# Reading a Helical Target Surface, One Edit at a Time

The surface that the binder covers is a long, mostly greasy strip on a helical protein, a WXG100 family type VII secretion target. Phenylalanines and leucines from its helices line the middle of the strip. Serines, a glutamine and a few charged residues are scattered among them and along the edges, and a short loop carrying a tryptophan closes one end. The binder is a minibinder of 69 residues that lays two helices, joined by a loop, along this strip.

Target sequence: MPQAIGDPDELERFAQSLRHFIDTLNESVNGLNHSFAALGDTWQDAKRARFEEEYAALLQQLRMFESSASDQIPYLLTLAARLRDYLQS

Starting binder sequence: MSDDDKKKELEKILKALYKILEAADALTNAIKTITKDDPDEEYQLEPQLNGFLEALKEFIKEVEEALKS

Here is the predicted structure of the unmutated complex.
């Protein structure tokens, strides 16, 4: 968790950076899944089995990070809104 | 099934992996920006992001090697 930086615009920019990463991740994973399915139609040897194992491990790490990052976005936006309300009062 | 079709799909995979890497690098820079005023602050997601980056870089190497063969 970032400590209070006192600037709601910076918190929103960081939340936007997390959102952009998650959106890029989702788009790219969809593409990866399609290409891996197509690869199975063209590549049927023992090296393919190794690639599938490594891809599954990578996806597990992606899902863990995405879940954690997605939890941070509403927290950061709520914090930014509360800081704005404080600064305007 | 052709060797050209395999290489075509591996190239698509590599492009997608590099897009994820670029986004992760941008997020790394955003984390450095938000934590720069408190050098003792560790952003909670940094260890997970670093672990993912290492795994991603290793998998990119494997795809590049497969394209060479």
């Amino acid at each position: 968790m970032p400590q209070a930086i006192g600037d709601p615009d910076e918190l929103e920019r960081f939340a936007q950076s997390l959102r952009h990463f998650i959106d890029t991740l989702n788009e790219s994973v969809n593409g990866l899944n399609h290409s891996f399915a197509a690869l199975g139609d063209t590549w049927q040897d023992a090296k393919r089995a190794r690639f599938e194992e490594e891809y599954a491990a990578l996806l597990q790490q992606l899902r863990m990070f995405e879940s954690s990052a997605s939890d941070q976005i509403p927290y950061l936006l709520t914090l930014a809104a509360r800081l704005r309300d404080y600064l305007q009062s | 099934m052709s060797d050209d079709d395999k290489k075509k799909e591996l190239e698509k995979i590599l492009k997608a992996l590099y897009k994820i890497l670029e986004a992760a690098d941008a997020l790394t820079n955003a984390i450095k920006t938000i934590t720069k005023d408190d050098p003792d602050e560790e952003y909670q997601l940094e260890p997970q992001l670093n672990g993912f980056l290492e795994a991603l870089k290793e998998f990119i190497k494997e795809v590049e090697e497969a394209l060479k063969s």

In the starting model, binder L27, in the middle of helix 1, sat among the target's S17, L18, F21 and F65. Binder I13 and A16, earlier in the same helix, faced the target's L32. From helix 2, L45 and L49 met the target's F65, while F52 and F59 covered L58. Polar contacts framed this core: binder E9 hydrogen-bonded to target S35, Y43 to Q72 and Q48 to S68, and binder E62 formed a salt bridge with target R50.

All the structures are models, and every statement about binding is a prediction computed from the modelled interface, not a measurement. Each mutant below was compared with the current lead, meaning the best design up to that point.

## 1. K6R

The edit was K6R, near the start of binder helix 1, where K6 lay against the target's W43. Bearing the K6R substitution, the binder was predicted to bind the target with unchanged strength, so the starting design remained the current lead. R6 kept W43 and also reached the target's L39 and T42. The likely reason is that arginine preserved both the positive charge and the long reach of lysine.

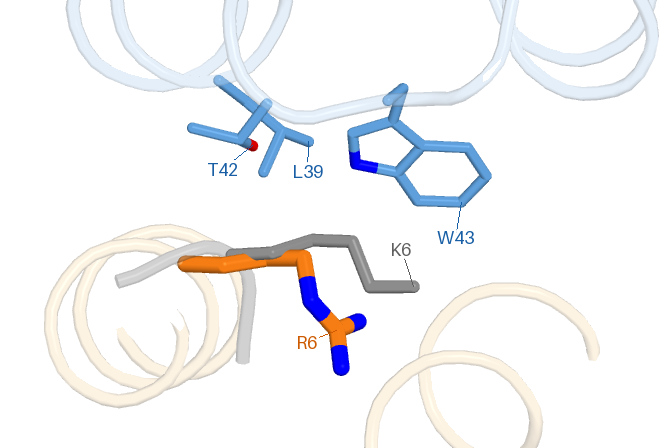
Close-up of K6R, with the old side chain in gray, the new one in orange and the target's L39, T42 and W43 in blue. In every panel, a dashed line is a polar contact in that particular model; a bond that most other predictions lack is treated as absent in the text.

## 2. K6M/L17T/I20V/L27F

Four edits on helix 1 came together. K6 touched target W43, L17 touched L32, I20 touched L25 and S28, and L27 filled the space between S17, L18, F21 and F65. Within the binder, the combined change was predicted to decrease affinity for the target by a large margin, and the lead was kept. The model gave no reliable placement for the mutant, so its new contacts cannot be read. The loss belongs to the set, and nothing here shows which edit caused it.

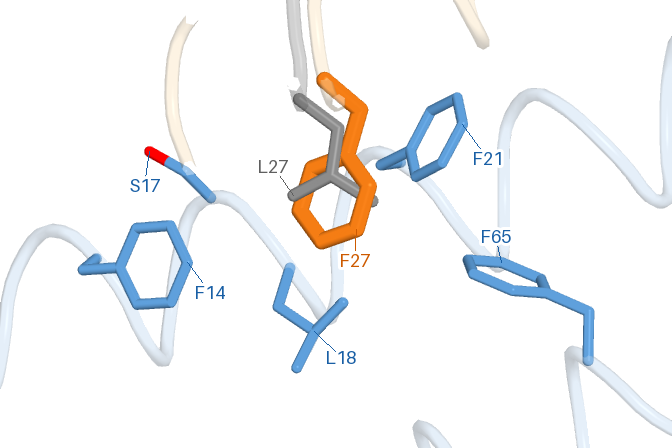
Close-up of L27F, with the target's F14, S17, L18, F21 and F65.

## 3. A55I

A55, on helix 2, only grazed the target's L58 and Q61, and the edit gave it a larger greasy side chain. A55I likely left complex formation unaffected, by this prediction, and the lead did not change. I55 settled firmly against both L58 and Q61, and binder Q48 gained contact with target F65. The bulkier side chain probably explains the closer contact, but that contact brought no predicted gain.

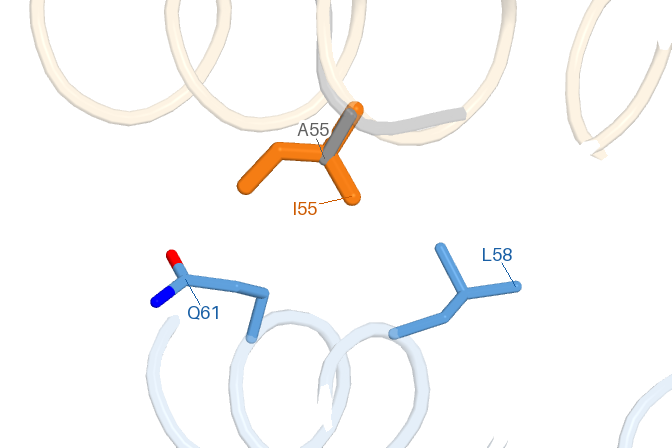
Close-up of A55I, with the target's L58 and Q61.

## 4. T33S

T33 lies near the end of helix 1, where it brushed the target's E10. Bearing T33S, the binder was predicted to bind the target as strongly as before, and the lead stood. S33 made no lasting contact with the target, while binder A24 picked up F21. Serine is smaller than threonine, which may be why the touch on E10 vanished. So light a contact was probably worth little.

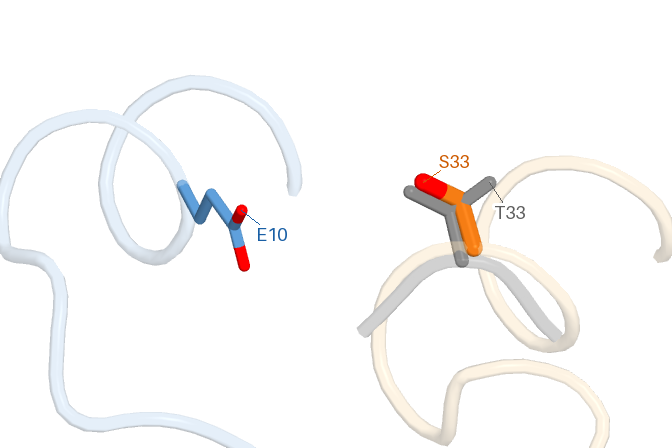
Close-up of T33S, with the target's E10.

## 5. A23G

A23, midway along helix 1, rested on the target's F21 and T24. Within the binder, the A23G change was not predicted to alter affinity for the target, so the lead stayed as it was. G23 merely skimmed F21, as expected once the methyl group was gone. Neighboring A24 moved into contact with F21, which may have made up for the loss.

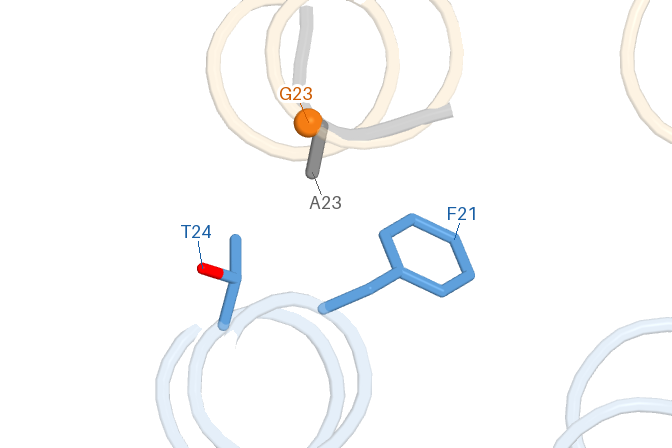
Close-up of A23G, with the target's F21 and T24.

## 6. Q44K

Q44 sits in the loop between the helices and had no lasting contact with the target. Q44K likely left complex formation unaffected, again as a prediction, and was not carried forward. K44 lightly touched the target's M1 and Q72. Elsewhere, binder D38 met target Q3 and Q48 met F65. The new positive charge found no acidic partner among its contacts, which fits the flat result.

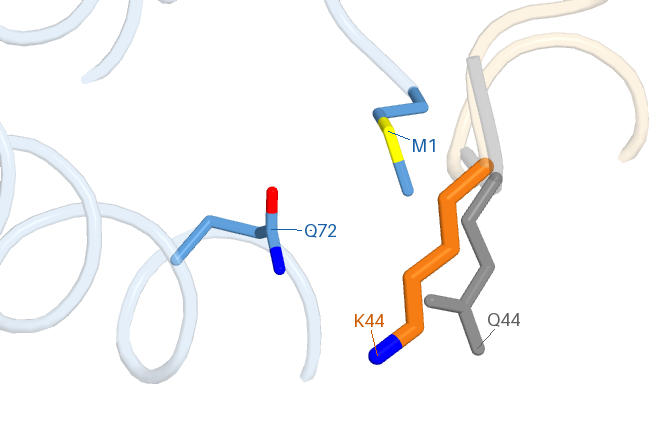
Close-up of Q44K, with the target's M1 and Q72.

## 7. S69A

S69 is the binder's last residue and made no lasting contact with the target. Bearing the S69A substitution, the binder was predicted to bind the target with unchanged strength, and the lead remained. A69 came just within reach of the target's K47. A small side chain at a chain end probably has little to offer here, whether polar or not.

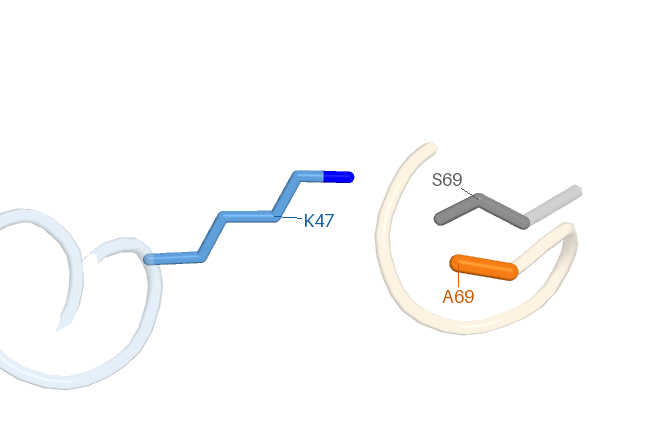
Close-up of S69A, with the target's K47.

## 8. A16I

A16 faces the target from the first half of helix 1, where it touched only L32. Within the binder, the A16I change was predicted to increase affinity for the target. This mutant became the current lead, and A16I was carried into every later trial. I16 covered S28, G31 and L32. Binder A24 and F52 both reached F21, and F52 also reached L25, while I13 gave up F36. The larger greasy side chain likely buried more of the target's nonpolar surface.

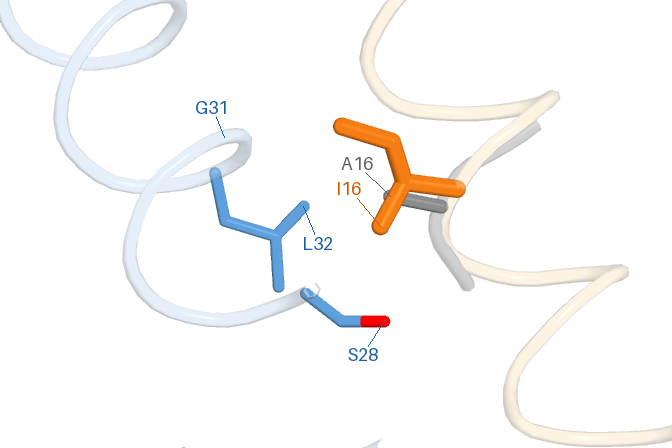
Close-up of A16I, with the target's S28, G31 and L32.

## 9. D37N

D37, in the loop after helix 1, had no lasting contact with the target. D37N likely left complex formation unaffected, according to the prediction, so the lead with I16 stayed in place. N37 formed a hydrogen bond with the target's E10 and lay against it, while binder I34 lost A4. Removing a negative charge probably made it easier to sit beside acidic E10, but the overall prediction did not move.

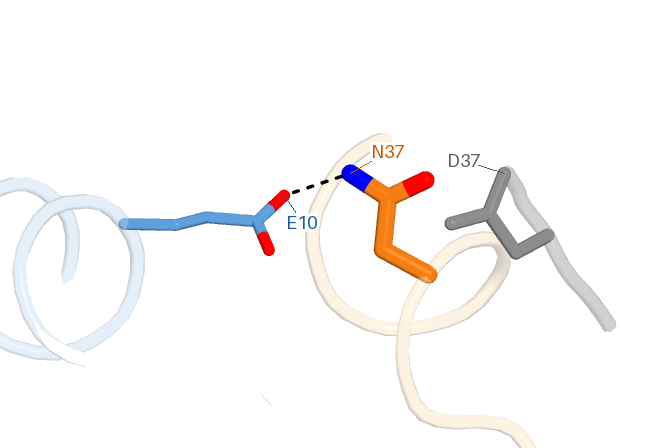
Close-up of D37N, with the target's E10.

## 10. K6H/I16F/L27H/E58V

This mutant combined four edits to the lead. K6 touched target W43, I16 covered S28, G31 and L32, L27 sat among S17, L18, F21 and F65, and E58 on helix 2 grazed E54. Bearing these substitutions, the binder was predicted to bind the target far less strongly, and the lead was kept. H6 held W43 and F16 kept all the contacts of I16. H27 hydrogen-bonded to S17, both to its side chain and to its backbone, but no longer touched L18 or F65. A polar ring in a greasy setting may have contributed, though the edits were not separated.

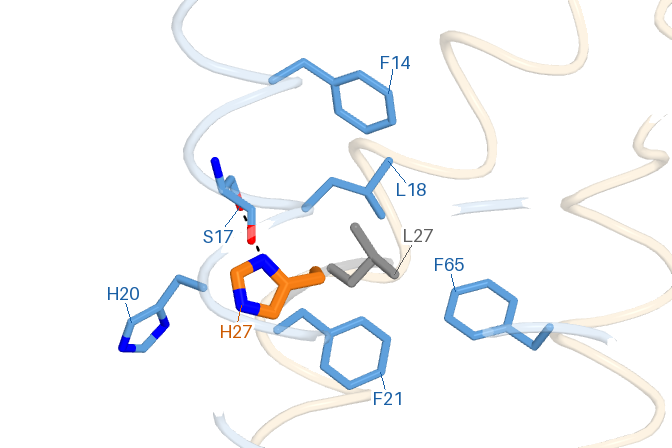
Close-up of L27H, with the target's F14, S17, L18, H20, F21 and F65.

## 11. L27D

Here position 27 was changed alone, from the leucine that touched the target's S17, L18, F21 and F65. Within the binder, the L27D change was predicted to decrease affinity for the target, and the lead held. D27 kept only S17. Binder F52 also lost F21 and I34 lost E10, though I31 gained F65. The likely reason is that a negative charge is poorly suited to a spot lined with phenylalanine and leucine.

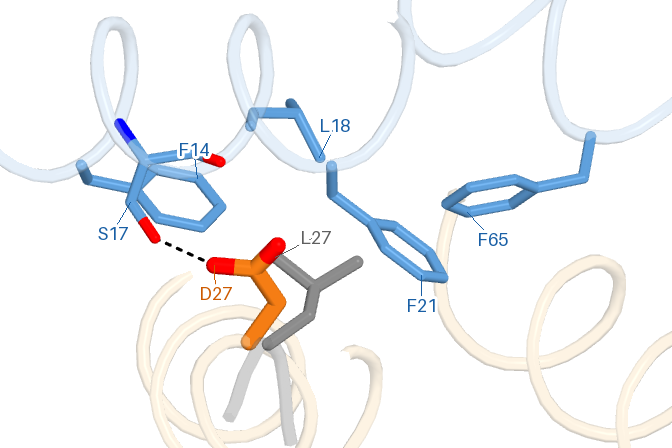
Close-up of L27D, with the target's F14, S17, L18, F21 and F65.

## 12. I13T/A24L/E62D/V63Y

Two edits fell on each helix. I13 rested on the target's L32 and S35, A24 on F21 and V63 on F51, while E62 paired with R50 close to the like-charged E54. The combination likely disfavored complex formation, with a large predicted loss, and was not kept. T13 held its neighbors only loosely, L24 stayed on F21, D62 kept the salt bridge with R50, and Y63 swapped F51 for W43. Binder L10 also lost F51. Replacing greasy I13 with a smaller, polar threonine may have hurt, but no single edit can be blamed.

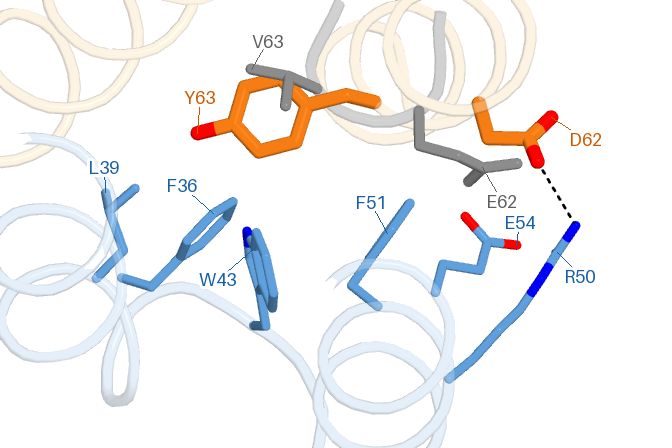
Close-up of E62D and V63Y, with the target's F36, L39, W43, R50, F51 and E54.

## 13. A66L

A66, near the end of helix 2, came only lightly against the target's W43. Bearing A66L, the binder was predicted to bind the target with unchanged strength, and the lead stayed. L66 spread over W43, K47 and F51, as its larger side chain would allow. Binder A55 lost L58 at the same time, which may have offset the gain.

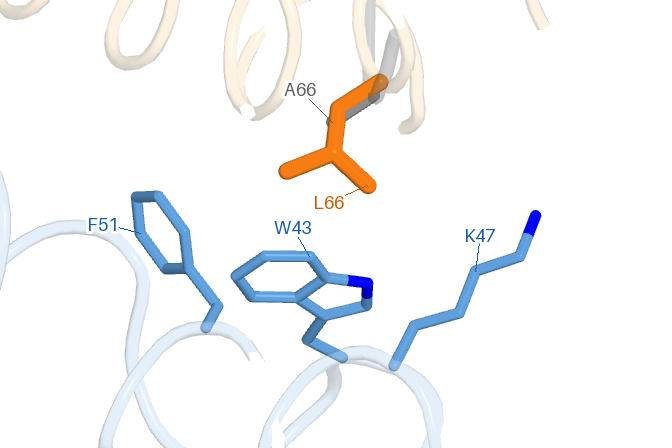
Close-up of A66L, with the target's W43, K47 and F51.

## 14. L45H

L45 opens helix 2 and touched the target's L18, F65, S68, A69 and Q72. Within the binder, the L45H change was predicted to decrease affinity for the target, so the lead was retained. H45 formed hydrogen bonds with both the side chain and the backbone of S68, but it gave up L18, A69 and Q72. The new polar contacts probably did not repay the loss of greasy cover.

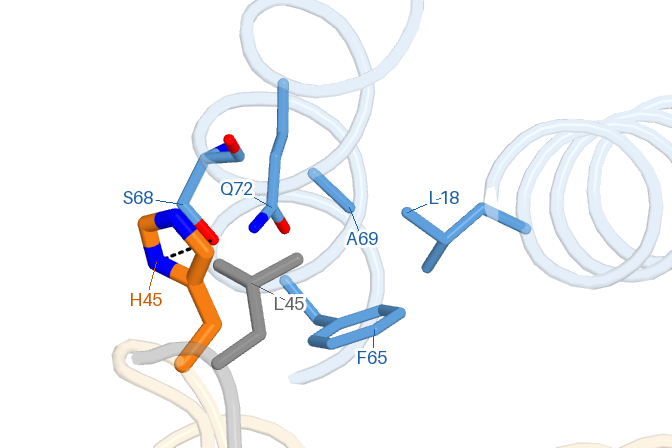
Close-up of L45H, with the target's L18, F65, S68, A69 and Q72.

## 15. E41Q/Q44E/A55K/E62A

Two edits were in the loop and two on helix 2. E41 grazed the target's M1 and Q3, Q44 hydrogen-bonded to Q72, A55 lay on L58 and Q61, and E62 formed the salt bridge with R50. The set likely left complex formation unaffected, by prediction, and was not carried forward. Q41 held Q3, E44 kept its bond to Q72, and K55 added A57. A62 lost the salt bridge, perhaps balanced by relief from like-charged E54, though the other edits could equally have masked a cost.

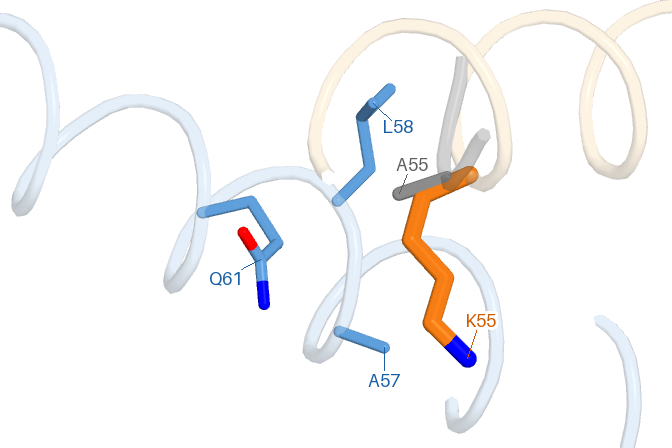
Close-up of A55K, with the target's A57, L58 and Q61.

## 16. K6R

K6R returned, this time on the lead carrying I16, with K6 again resting on target W43. Bearing this edit, the binder was predicted to bind the target with unchanged strength, and the lead kept its lysine. R6 now only skimmed L39 and T42, and A55 lost Q61. The positive charge was conserved in both tests of this edit, which may matter more than the exact contacts at this outer position.

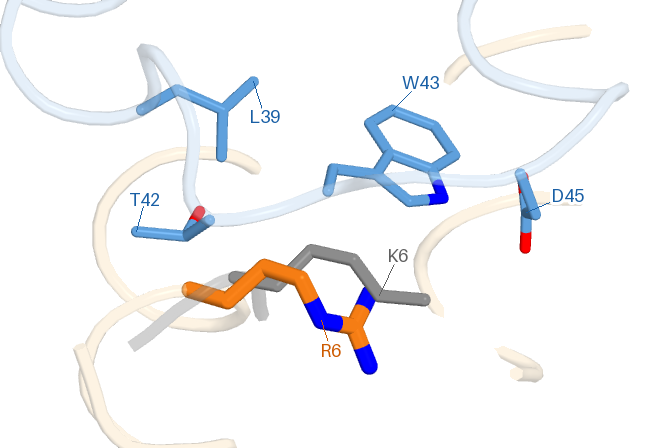
Close-up of K6R on the later lead, with the target's L39, T42, W43 and D45.

## 17. E9K/E41I/Q44L/E58V

E9, early in helix 1, hydrogen-bonded to the target's S35 and lay on A38 and L39. E41 grazed M1 and Q3, Q44 bonded to Q72, and E58 brushed E54. Within the binder, this combined change was predicted to decrease affinity for the target, and the lead survived. K9 kept only A38, I41 found F14 and L76, and L44 lost its hydrogen bond. Fewer polar contacts may be part of the reason, but the edits cannot be told apart.

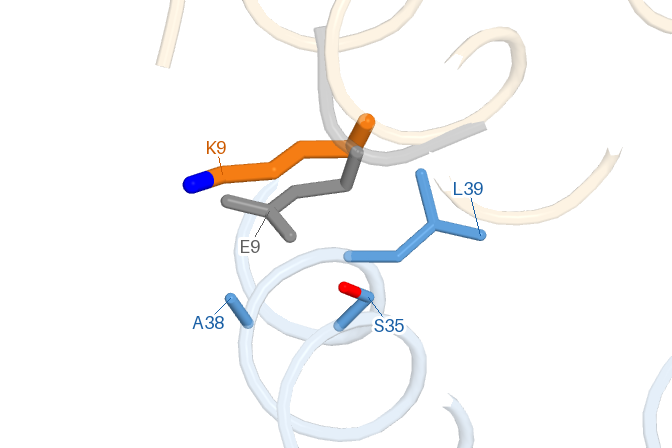
Close-up of E9K, with the target's S35, A38 and L39.

## 18. I20V/I34P/E41D/Y43I

I20 touched the target's L25 and S28. Near the end of helix 1, I34 met A4, E10, L11 and F14. In the loop, E41 grazed M1 and Q3, and Y43 lay on F14 and hydrogen-bonded to Q72. The four edits likely disfavored complex formation, as predicted, and were dropped. V20 held on only lightly, P34 brushed P2 alone, D41 had no lasting contact, and I43 lost both F14 and the hydrogen bond. Proline tends to disrupt helices, so I34P is a plausible contributor, not a proven one.

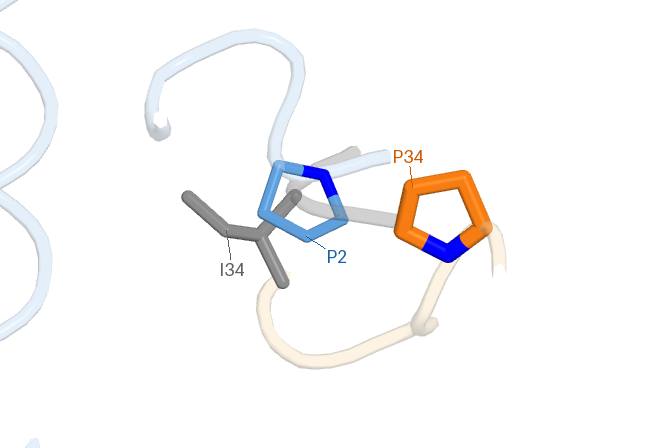
Close-up of I34P, with the old binder laid onto the new pose and the target's P2.

## 19. L27M/I34M/G51K/V63T

L27 again sat among the target's S17, L18, F21 and F65, and I34 met A4, E10, L11 and F14. On helix 2, G51 grazed Q61 and V63 touched F51. Bearing these substitutions, the binder was predicted to bind the target more strongly, and all four edits joined A16I in the current lead. M27 exchanged F65 for F14, M34 narrowed to F14, K51 still grazed Q61, and T63 stayed on F51. Binder I13 gained F51, while I20 lost L25. Methionine is flexible and nonpolar, which may suit the phenylalanines, but the gain belongs to the set.

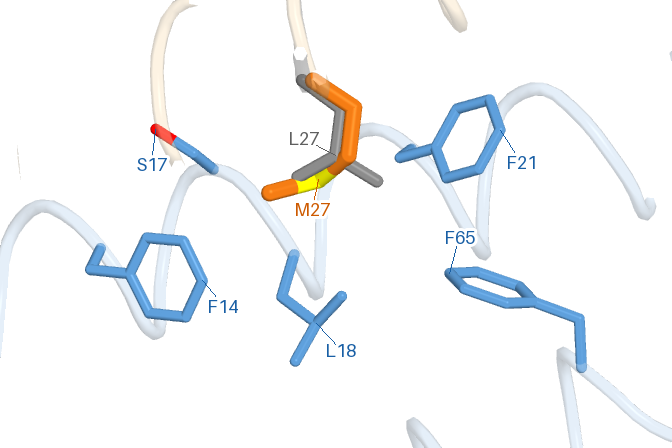
Close-up of L27M, with the target's F14, S17, L18, F21 and F65.

## The best design

The last mutant was the overall best, predicted to bind more strongly than the start. It carried A16I, L27M, I34M, G51K and V63T.

Final binder sequence: MSDDDKKKELEKILKILYKILEAADAMTNAIKTMTKDDPDEEYQLEPQLNKFLEALKEFIKETEEALKS

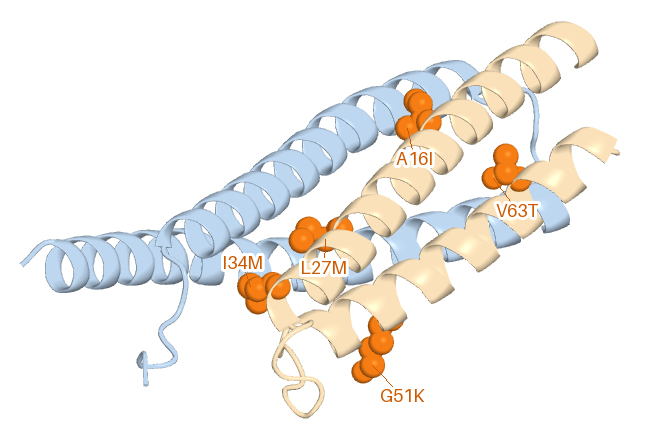
The whole final complex, with the target in pale blue, the binder in pale orange and the side chains that differ from the start as orange spheres.

## What this target wants from a binder

The predictions favor a continuous greasy face along helix 1. Position 16 has the clearest support: isoleucine, tested alone, improved on alanine by covering the target's S28, G31 and L32. Position 27, which faces S17, L18 and F21, should stay nonpolar. Aspartate there was costly by itself, and histidine appeared in a mutant that fared far worse. Methionine belonged to the winning set, yet phenylalanine came with a large loss in another, so shape may matter too.

Position 45 on helix 2 favors leucine against the target's L18, F65 and A69, since histidine lost ground despite bonding to S68. Positions 13 and 34 probably want nonpolar side chains as well, with proline best avoided at 34, though those edits were tested only in groups. Keeping E9 near S35 and Y43 near F14 and Q72 is a sensible precaution on the same limited evidence.

The edges were more forgiving. Lysine and arginine served equally at position 6, and single edits at 23, 33, 37, 44, 55, 66 and 69 left the prediction flat, even where they added contacts. The safest reading is to fill the greasy center first, keep charge out of it, and not count on a new hydrogen bond or extra contact at the rim to strengthen predicted binding.